# Reshaping a minibinder for a sensory transduction regulator

Our target was a sensory transduction regulator from the TACK group of archaea, or possibly one domain of it. The site was a stretch of beta strands, hydrophobic in the middle and bordered by charged side chains.

Here is the target: MGLDEVEEILEEEGIDYRRVERAVITSFREGEVSYMLVILSDEEMTFIVGKTEPPLLADEELAKELLEENFKMNFASYQLGEDGEVLVTSFVRNKCIKQSFRRNFYATLSFLRKLGERIAS

And here is the starting minibinder, 90 residues long: MKRDEAVESRLNNLEKVLDEKAKGLSPEEKRKMKDAMKRVKKLFREGDPSNKESMLKLLLPIAAIADENGFDNSIIFAIAVIMALIMPRN

Computed backbone of the complex, before any changes:
Amino acid sequence: MGLDEVEEILEEEGIDYRRVERAVITSFREGEVSYMLVILSDEEMTFIVGKTEPPLLADEELAKELLEENFKMNFASYQLGEDGEVLVTSFVRNKCIKQSFRRNFYATLSFLRKLGERIAS
Amino acid sequence: MKRDEAVESRLNNLEKVLDEKAKGLSPEEKRKMKDAMKRVKKLFREGDPSNKESMLKLLLPIAAIADENGFDNSIIFAIAVIMALIMPRN
Repeated sequence: MGLDEVEEILEEEGIDYRRVERAVITSFREGEVSYMLVILSDEEMTFIVGKTEPPLLADEELAKELLEENFKMNFASYQLGEDGEVLVTSFVRNKCIKQSFRRNFYATLSFLRKLGERIAS
Repeated sequence: MKRDEAVESRLNNLEKVLDEKAKGLSPEEKRKMKDAMKRVKKLFREGDPSNKESMLKLLLPIAAIADENGFDNSIIFAIAVIMALIMPRN
């Protein structure tokens, strides 16, 4: 399981997290917006799923804009729930955690912060 | 669609996919997975915020069974999404 390496990286970055069995959970509060991330692994892959609190709910216009932004994004993408809630997701192969997890984690957080800017405005 | 309805929809879809995959599981694994899924849905419908940590902990054994039996990565991803949606606010 790749989560031991994930924990090592988060510790090196000075990021508080908690481990719940096969998941790592972390959050960041920046002003009135919190960014909450779940990191879950299977045998081959580690998935990073982030959201804002309060949630950003996309209408059709924003959903189209986010879809267009996905084309320009690397290492993370926007996802849309049935209620319009916007998530940011990424993944890394477990063999590549040491090389790539930081990149994908911070890409996910960067796009979450962009969502946070929309909420704050 | 309301956020609670959207989360319940994801739980129902996960249950449907797991029921299809359960045909290849041992009777014990099938029972554990079905019981955990039933309990997660019950706790979600009760709507008590204090249940959220319990719901997270019930989803993880489901992820373990899926991983051990080589279920598609999309199931693990779906579980991660549900966990993020129900995660307690800091």

The binder laid helix 4 across the target's Val38, Leu40, Phe47 and Val49. Helix 3 met the target around Arg18 and Arg22, and helix 1 around Glu82 and Asp83. Every structure I describe was computed, and every outcome was a prediction from it, not a measurement.

## 1. Ala84Val

Let's begin in helix 4, where Ala84Val replaced an alanine resting on the target's Val38 and Val49. The variant was predicted to enhance affinity and became the running best. Valine kept both neighbours and also reached the target's Met36, Leu37, Gly50 and Lys51. Its branched side chain probably filled space that alanine had left empty.

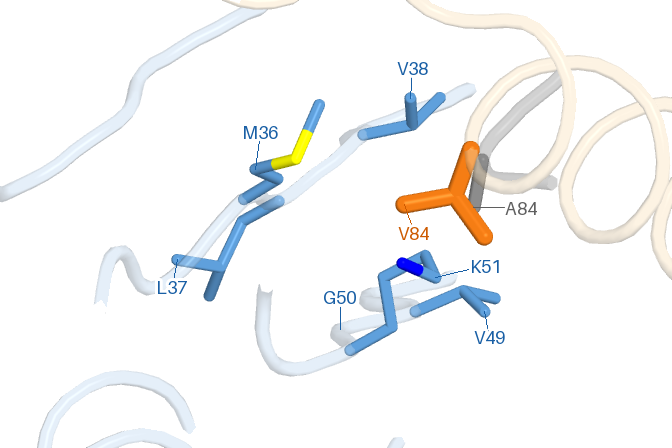
Ala84Val is shown with the old side chain gray, the new one orange, and target residues, including Met36, Val38, Val49 and Lys51, blue. These views use one predicted model apiece and draw its polar contacts as dashes; the text goes by what most predictions agree on, which may be fewer bonds.

## 2. Asp67Ser and Met83Leu

Asp67Ser changed a helix 3 aspartate that formed a salt bridge with target Arg22 and a hydrogen bond to the backbone of target Glu43. Met83Leu changed a helix 4 residue touching target Val38. Carrying both, the modelled complex appeared far less stable than the running best. Leucine still met Val38, but serine only grazed target Asp42, and binder Asn73 lost its hydrogen bond there. I suspect those polar losses, though the substitutions were not separated.

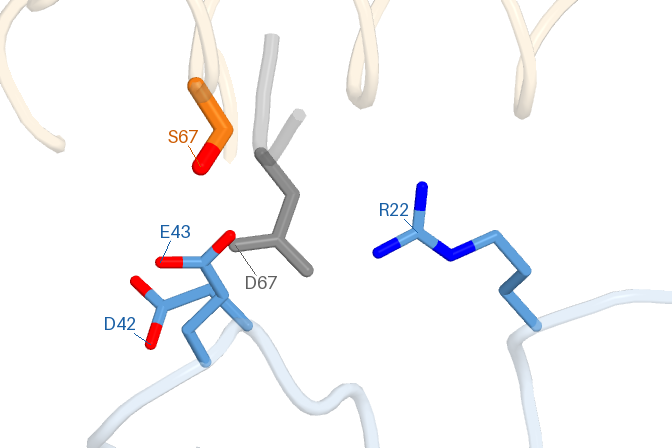
Asp67Ser is shown beside target Arg22, Asp42 and Glu43.

## 3. Asn73Ser

Asn73Ser shortened a helix 4 residue that hydrogen-bonded to target Asp42 and touched target Phe47. My reading of the prediction was that it strengthened binding, and it joined Val84 in the running best. Serine made the same contacts, so these did not explain the gain. Perhaps the smaller side chain made its bond with less strain.

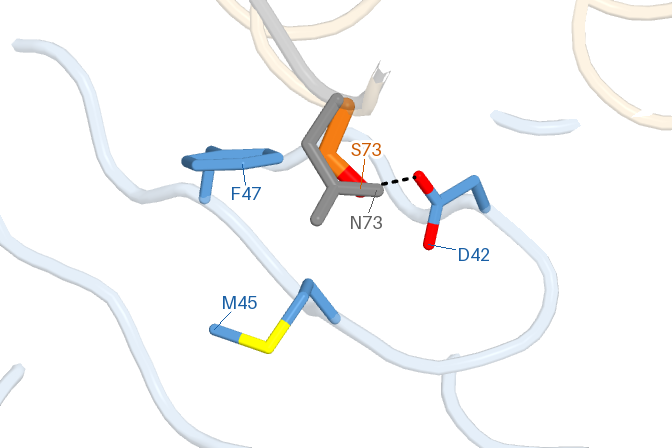
Asn73Ser is shown with target Asp42, Met45 and Phe47.

## 4. Ala80Met

Now to the middle of helix 4, where Ala80Met enlarged a residue facing the target's Leu40 and Val49. In predicted binding, this made the binder far inferior to the running best. No reliable bound arrangement emerged. I infer that the helix lay too close to the strands here to admit methionine.

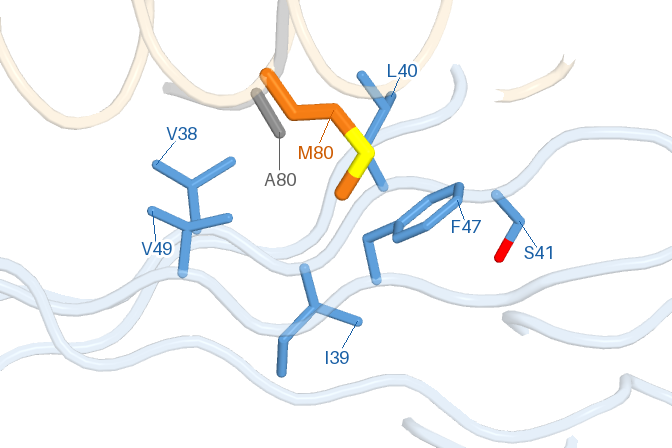
Ala80Met is laid onto the earlier design's pose, near target Val38, Leu40, Phe47 and Val49.

## 5. Ser73Leu

Ser73Leu replaced the binder's new serine, with its hydrogen bond to target Asp42 and its contact with target Phe47. The variant was predicted to lower affinity sharply. Leucine touched the target's Met45 and Phe47 but could not bond to Asp42. Apparently, extra hydrophobic contact was a poor trade for a polar partner beside that carboxylate.

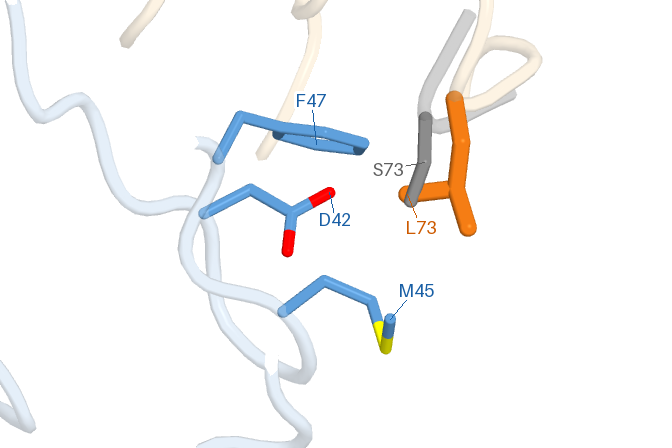
Ser73Leu is shown with target Asp42, Met45 and Phe47.

## 6. Glu53Met

In binder helix 3, Glu53Met removed a glutamate paired with target Arg18. With this substitution, the modelled complex appeared about as stable as the running best, which stayed unchanged. Methionine only brushed the arginine. The salt bridge seemed to contribute little, as often happens where water competes for charges.

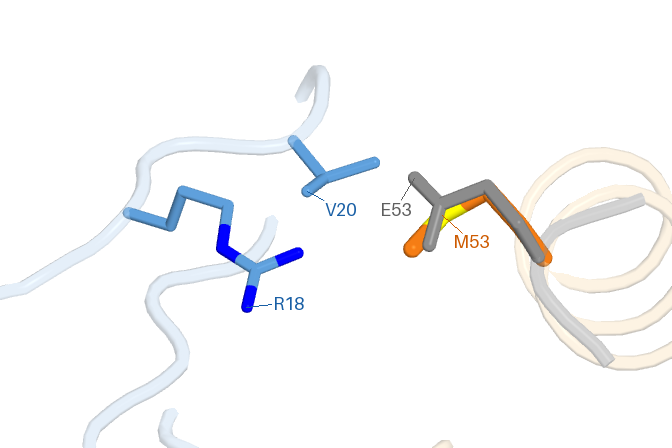
The binder's Glu53Met is shown near target Arg18 and Val20.

## 7. Lys57Ile and Phe77Tyr

Lys57Ile altered a helix 3 contact with target Val20, while Phe77Tyr added a hydroxyl to a helix 4 ring lying among the target's Phe47, Val49, Gln79 and Thr89. The prediction was that the pair greatly weakened binding. The binder could not be placed with confidence. The hydroxyl may have been hard to accommodate, but I cannot rule out the isoleucine.

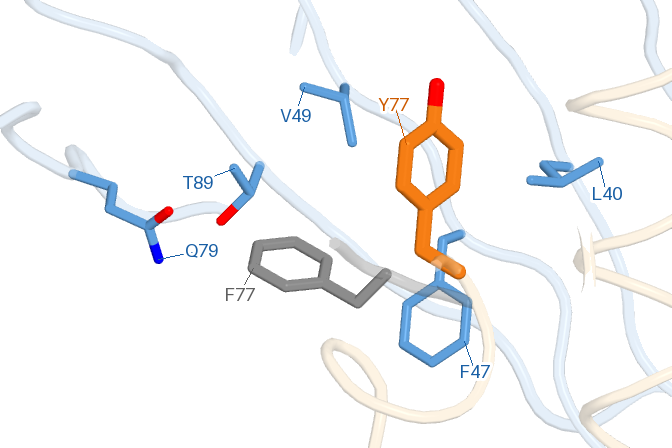
Phe77Tyr is laid onto the earlier design's pose, among target Phe47, Val49, Gln79 and Thr89.

## 8. Asp67Phe

Binder Asp67 paired with target Arg22, but it also sat near the target's acidic Asp42 and Glu43. Asp67Phe put an uncharged ring there. In computed binding, the result was far inferior to the running best. Phenylalanine touched all three residues, yet made neither the salt bridge nor the hydrogen bond to the Glu43 backbone. Losing both probably outweighed any relief from charge repulsion.

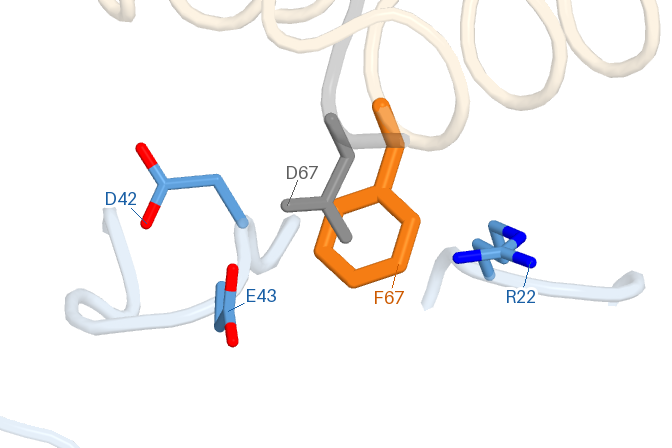
Asp67Phe is shown beside target Arg22, Asp42 and Glu43.

## 9. Val84Gln

Val84Gln took us back to the binder valine nestled against target residues Met36 to Val38 and Val49 to Lys51. The variant was predicted to have much lower affinity, and it gave no dependable pose. Glutamine is longer and polar, so it probably fitted badly in this mostly hydrophobic hollow.

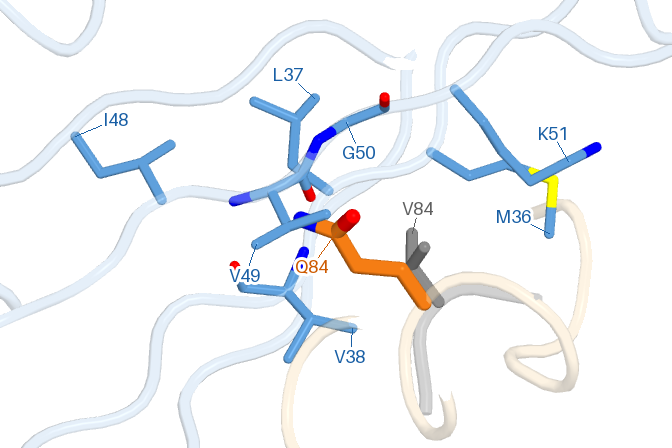
Val84Gln is laid onto the earlier design's pose, near target Met36, Val38, Val49 and Lys51.

## 10. Glu53Asp

Glu53Asp shortened the binder's salt-bridge partner for target Arg18. The modelled complex appeared about as stable as the running best, and the substitution was not kept. Aspartate preserved the bridge. Since methionine had done as well without it, this position looked permissive.

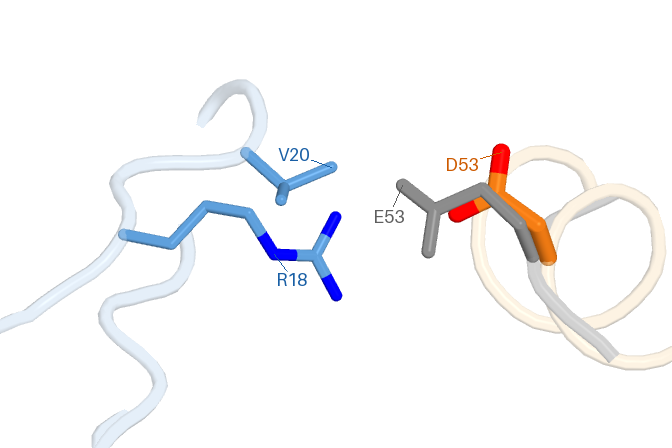
The binder's Glu53Asp is shown near target Arg18 and Val20.

## 11. Asp67Ser and Arg89Asp

Asp67Ser again replaced the aspartate bonded to the target's Arg22 and Glu43. With it came Arg89Asp, reversing a charge in the binder's tail that paired with target Glu53. I took the prediction to mean essentially unchanged binding, and neither was carried forward.

Both salt bridges disappeared, and Asp89 sat near a like charge. But notice that serine, unlike in trial 2, hydrogen-bonded to both the backbone and side chain of target Glu43. That backbone bond may have mattered more than the charge at binder position 67, although serine was never tested alone.

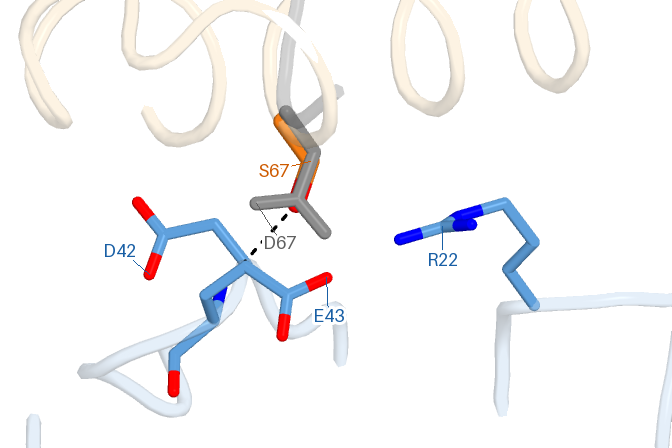
Asp67Ser is shown with target Arg22, Asp42 and Glu43.

## 12. Asp67Arg and Ser73Asn

Asp67Arg reversed the charge facing target Arg22, and Ser73Asn restored asparagine where serine bonded to target Asp42. For predicted binding, the pair left the binder far behind the running best. The binder shifted: Arg67 paired with Asp42, Asn73 made no hydrogen bond there, and helix 1 rearranged its contacts. Repulsion from Arg22 may have contributed, along with undoing an earlier gain.

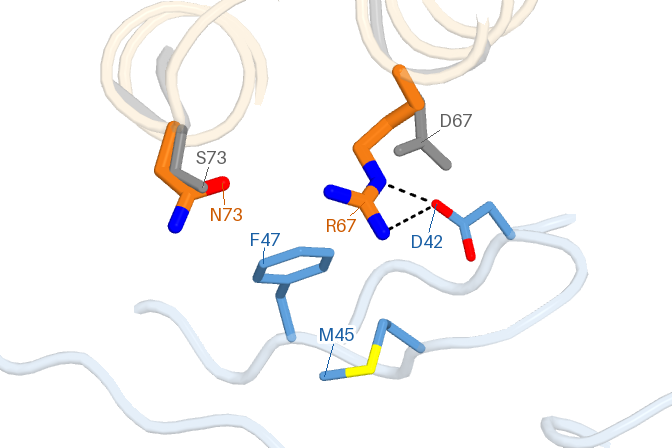
Asp67Arg and Ser73Asn are shown near target Asp42, Met45 and Phe47, with the old binder laid onto the new pose.

## 13. Ala63Lys and Phe77Trp

Ala63Lys lengthened a helix 3 residue that scarcely reached target Arg22. Phe77Trp enlarged the ring against the target's Phe47, Val49, Gln79 and Thr89. This variant was predicted to reduce affinity heavily. Lysine reached target Leu40 and the Ser41 backbone, but tryptophan lost Val49 and Gln79, and binder Asp67 lost its bond to the target's backbone. Either bulkier residue could have disturbed the fit.

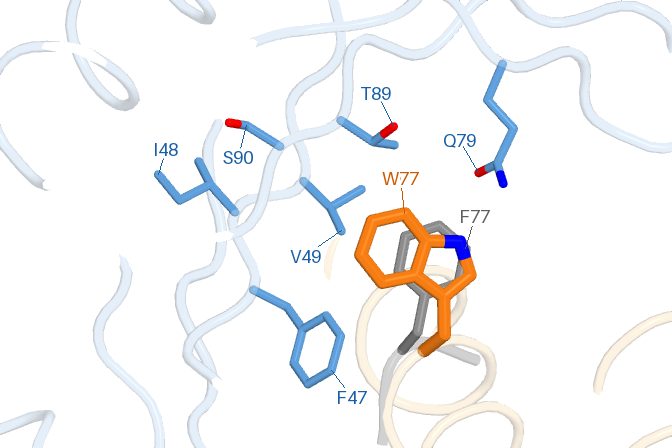
Phe77Trp is shown among target Phe47, Val49, Gln79 and Thr89.

## 14. Ile76Tyr and Arg89Asn

Ile76Tyr replaced a helix 4 isoleucine touching the target's Leu40, Asp42 and Phe47, while Arg89Asn removed the charge paired with target Glu53. Carrying these, the modelled complex appeared much less stable than the running best. Tyrosine lost Leu40, binder Phe77 lost Phe47, and asparagine touched Glu53 without a salt bridge. Since trial 11 had tolerated losing that bridge, I suspect the tyrosine, without proof.

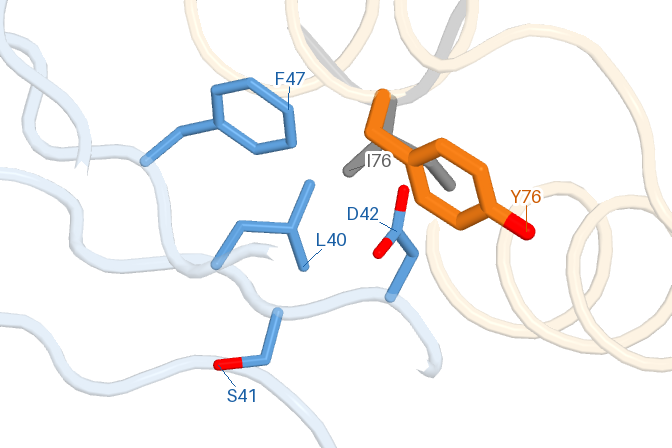
Ile76Tyr is shown with target Leu40, Ser41, Asp42 and Phe47.

## 15. Met87Leu and Arg89Pro

In the binder's tail, Met87Leu changed a residue lying on the target's Ile25 and Met36, and Arg89Pro replaced the partner of target Glu53. The prediction was that together they strengthened binding, and both entered the running best.

Leucine kept those neighbours and added target Val38, while proline still touched Glu53. The backbones of binder Val84, Leu85 and Leu87 now hydrogen-bonded to target Lys51, although a few packing contacts were lost. Leucine's shape and proline's rigidity may have settled the end of helix 4 around that lysine. I cannot credit either alone.

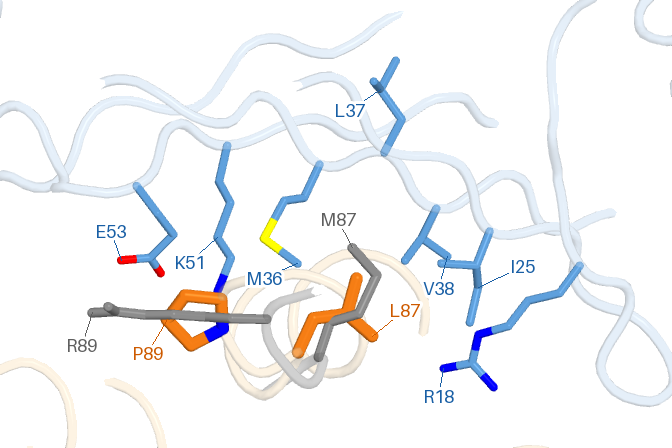
Met87Leu and Arg89Pro are shown with target Ile25, Met36, Val38, Lys51 and Glu53.

## 16. Lys2Arg and Val81Thr

Lys2Arg changed an N-terminal loop residue that grazed target Asp83, and Val81Thr put a hydroxyl where helix 4 met target Val49. In expected binding, the variant was on par with the running best and was not kept. Arginine remained peripheral, threonine only skimmed the target's Val49 and Leu87, and binder Leu87 lost its bond to target Lys51. Conserving charge in one case and shape in the other probably limited the effect.

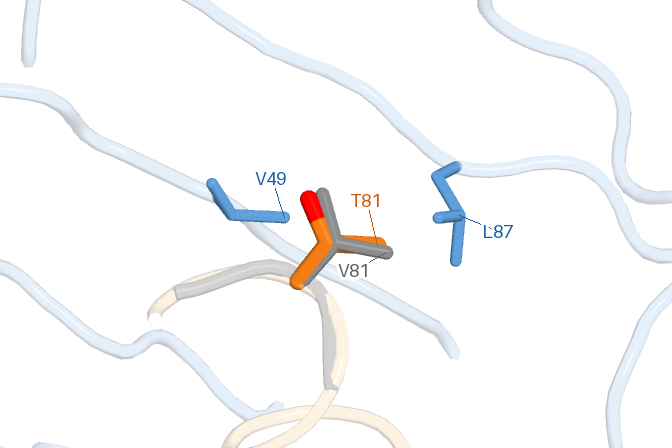
Val81Thr is shown beside target Val49 and Leu87.

## 17. Phe77Lys

Phe77Lys put a flexible, charged chain in place of the ring contacting the target's Phe47, Val49, Gln79 and Thr89. The variant was predicted to roughly preserve affinity, so phenylalanine stayed. Lysine retained only Phe47 and Thr89. Its hydrocarbon stem may have supplied enough packing while its charge stayed exposed, an adjustment unavailable to the larger, rigid rings.

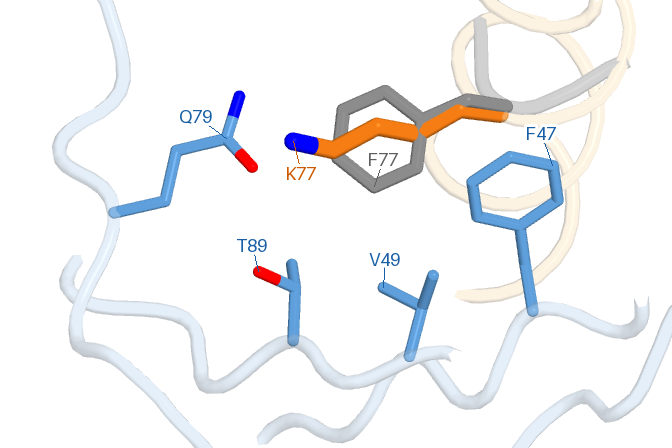
Phe77Lys is shown among target Phe47, Val49, Gln79 and Thr89.

## What this target wants from a binder

The overall best came from trial 15 and carried Asn73Ser, Ala84Val, Met87Leu and Arg89Pro. It was predicted to bind far better than the start, with a confidently modelled interface.

Here is its sequence: MKRDEAVESRLNNLEKVLDEKAKGLSPEEKRKMKDAMKRVKKLFREGDPSNKESMLKLLLPIAAIADENGFDSSIIFAIAVIMVLILPPN

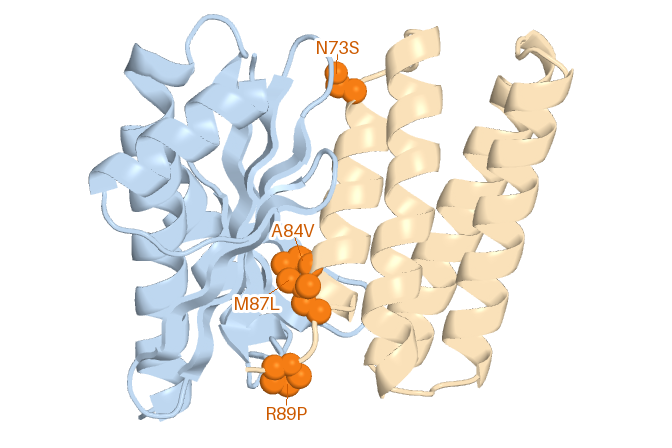
The final complex is shown with the target pale blue, the binder pale orange, and side chains that differ from the start as orange spheres.

So what should you take away? The predictions favored a closely fitted binder helix 4, with small alanine at 80 and compact, hydrophobic valine at 84. Isoleucine at 76 also looked worth keeping. Beside the target's Asp42 and Glu43, they favored short hydrogen-bonding residues: serine at binder position 73 and, at 67, one such as aspartate that reached the target's backbone. In the tail, they favored Leu87 and Pro89 together, with the nearby backbone engaging target Lys51.

Binder position 53 was tolerant, and 77 did not need an aromatic ring. The predictions argued against methionine at 80, glutamine at 84 and large hydrophobic residues at 67 or 73. They also disfavored arginine at 67 and bulkier aromatics at 76 or 77, though that evidence came only from paired substitutions.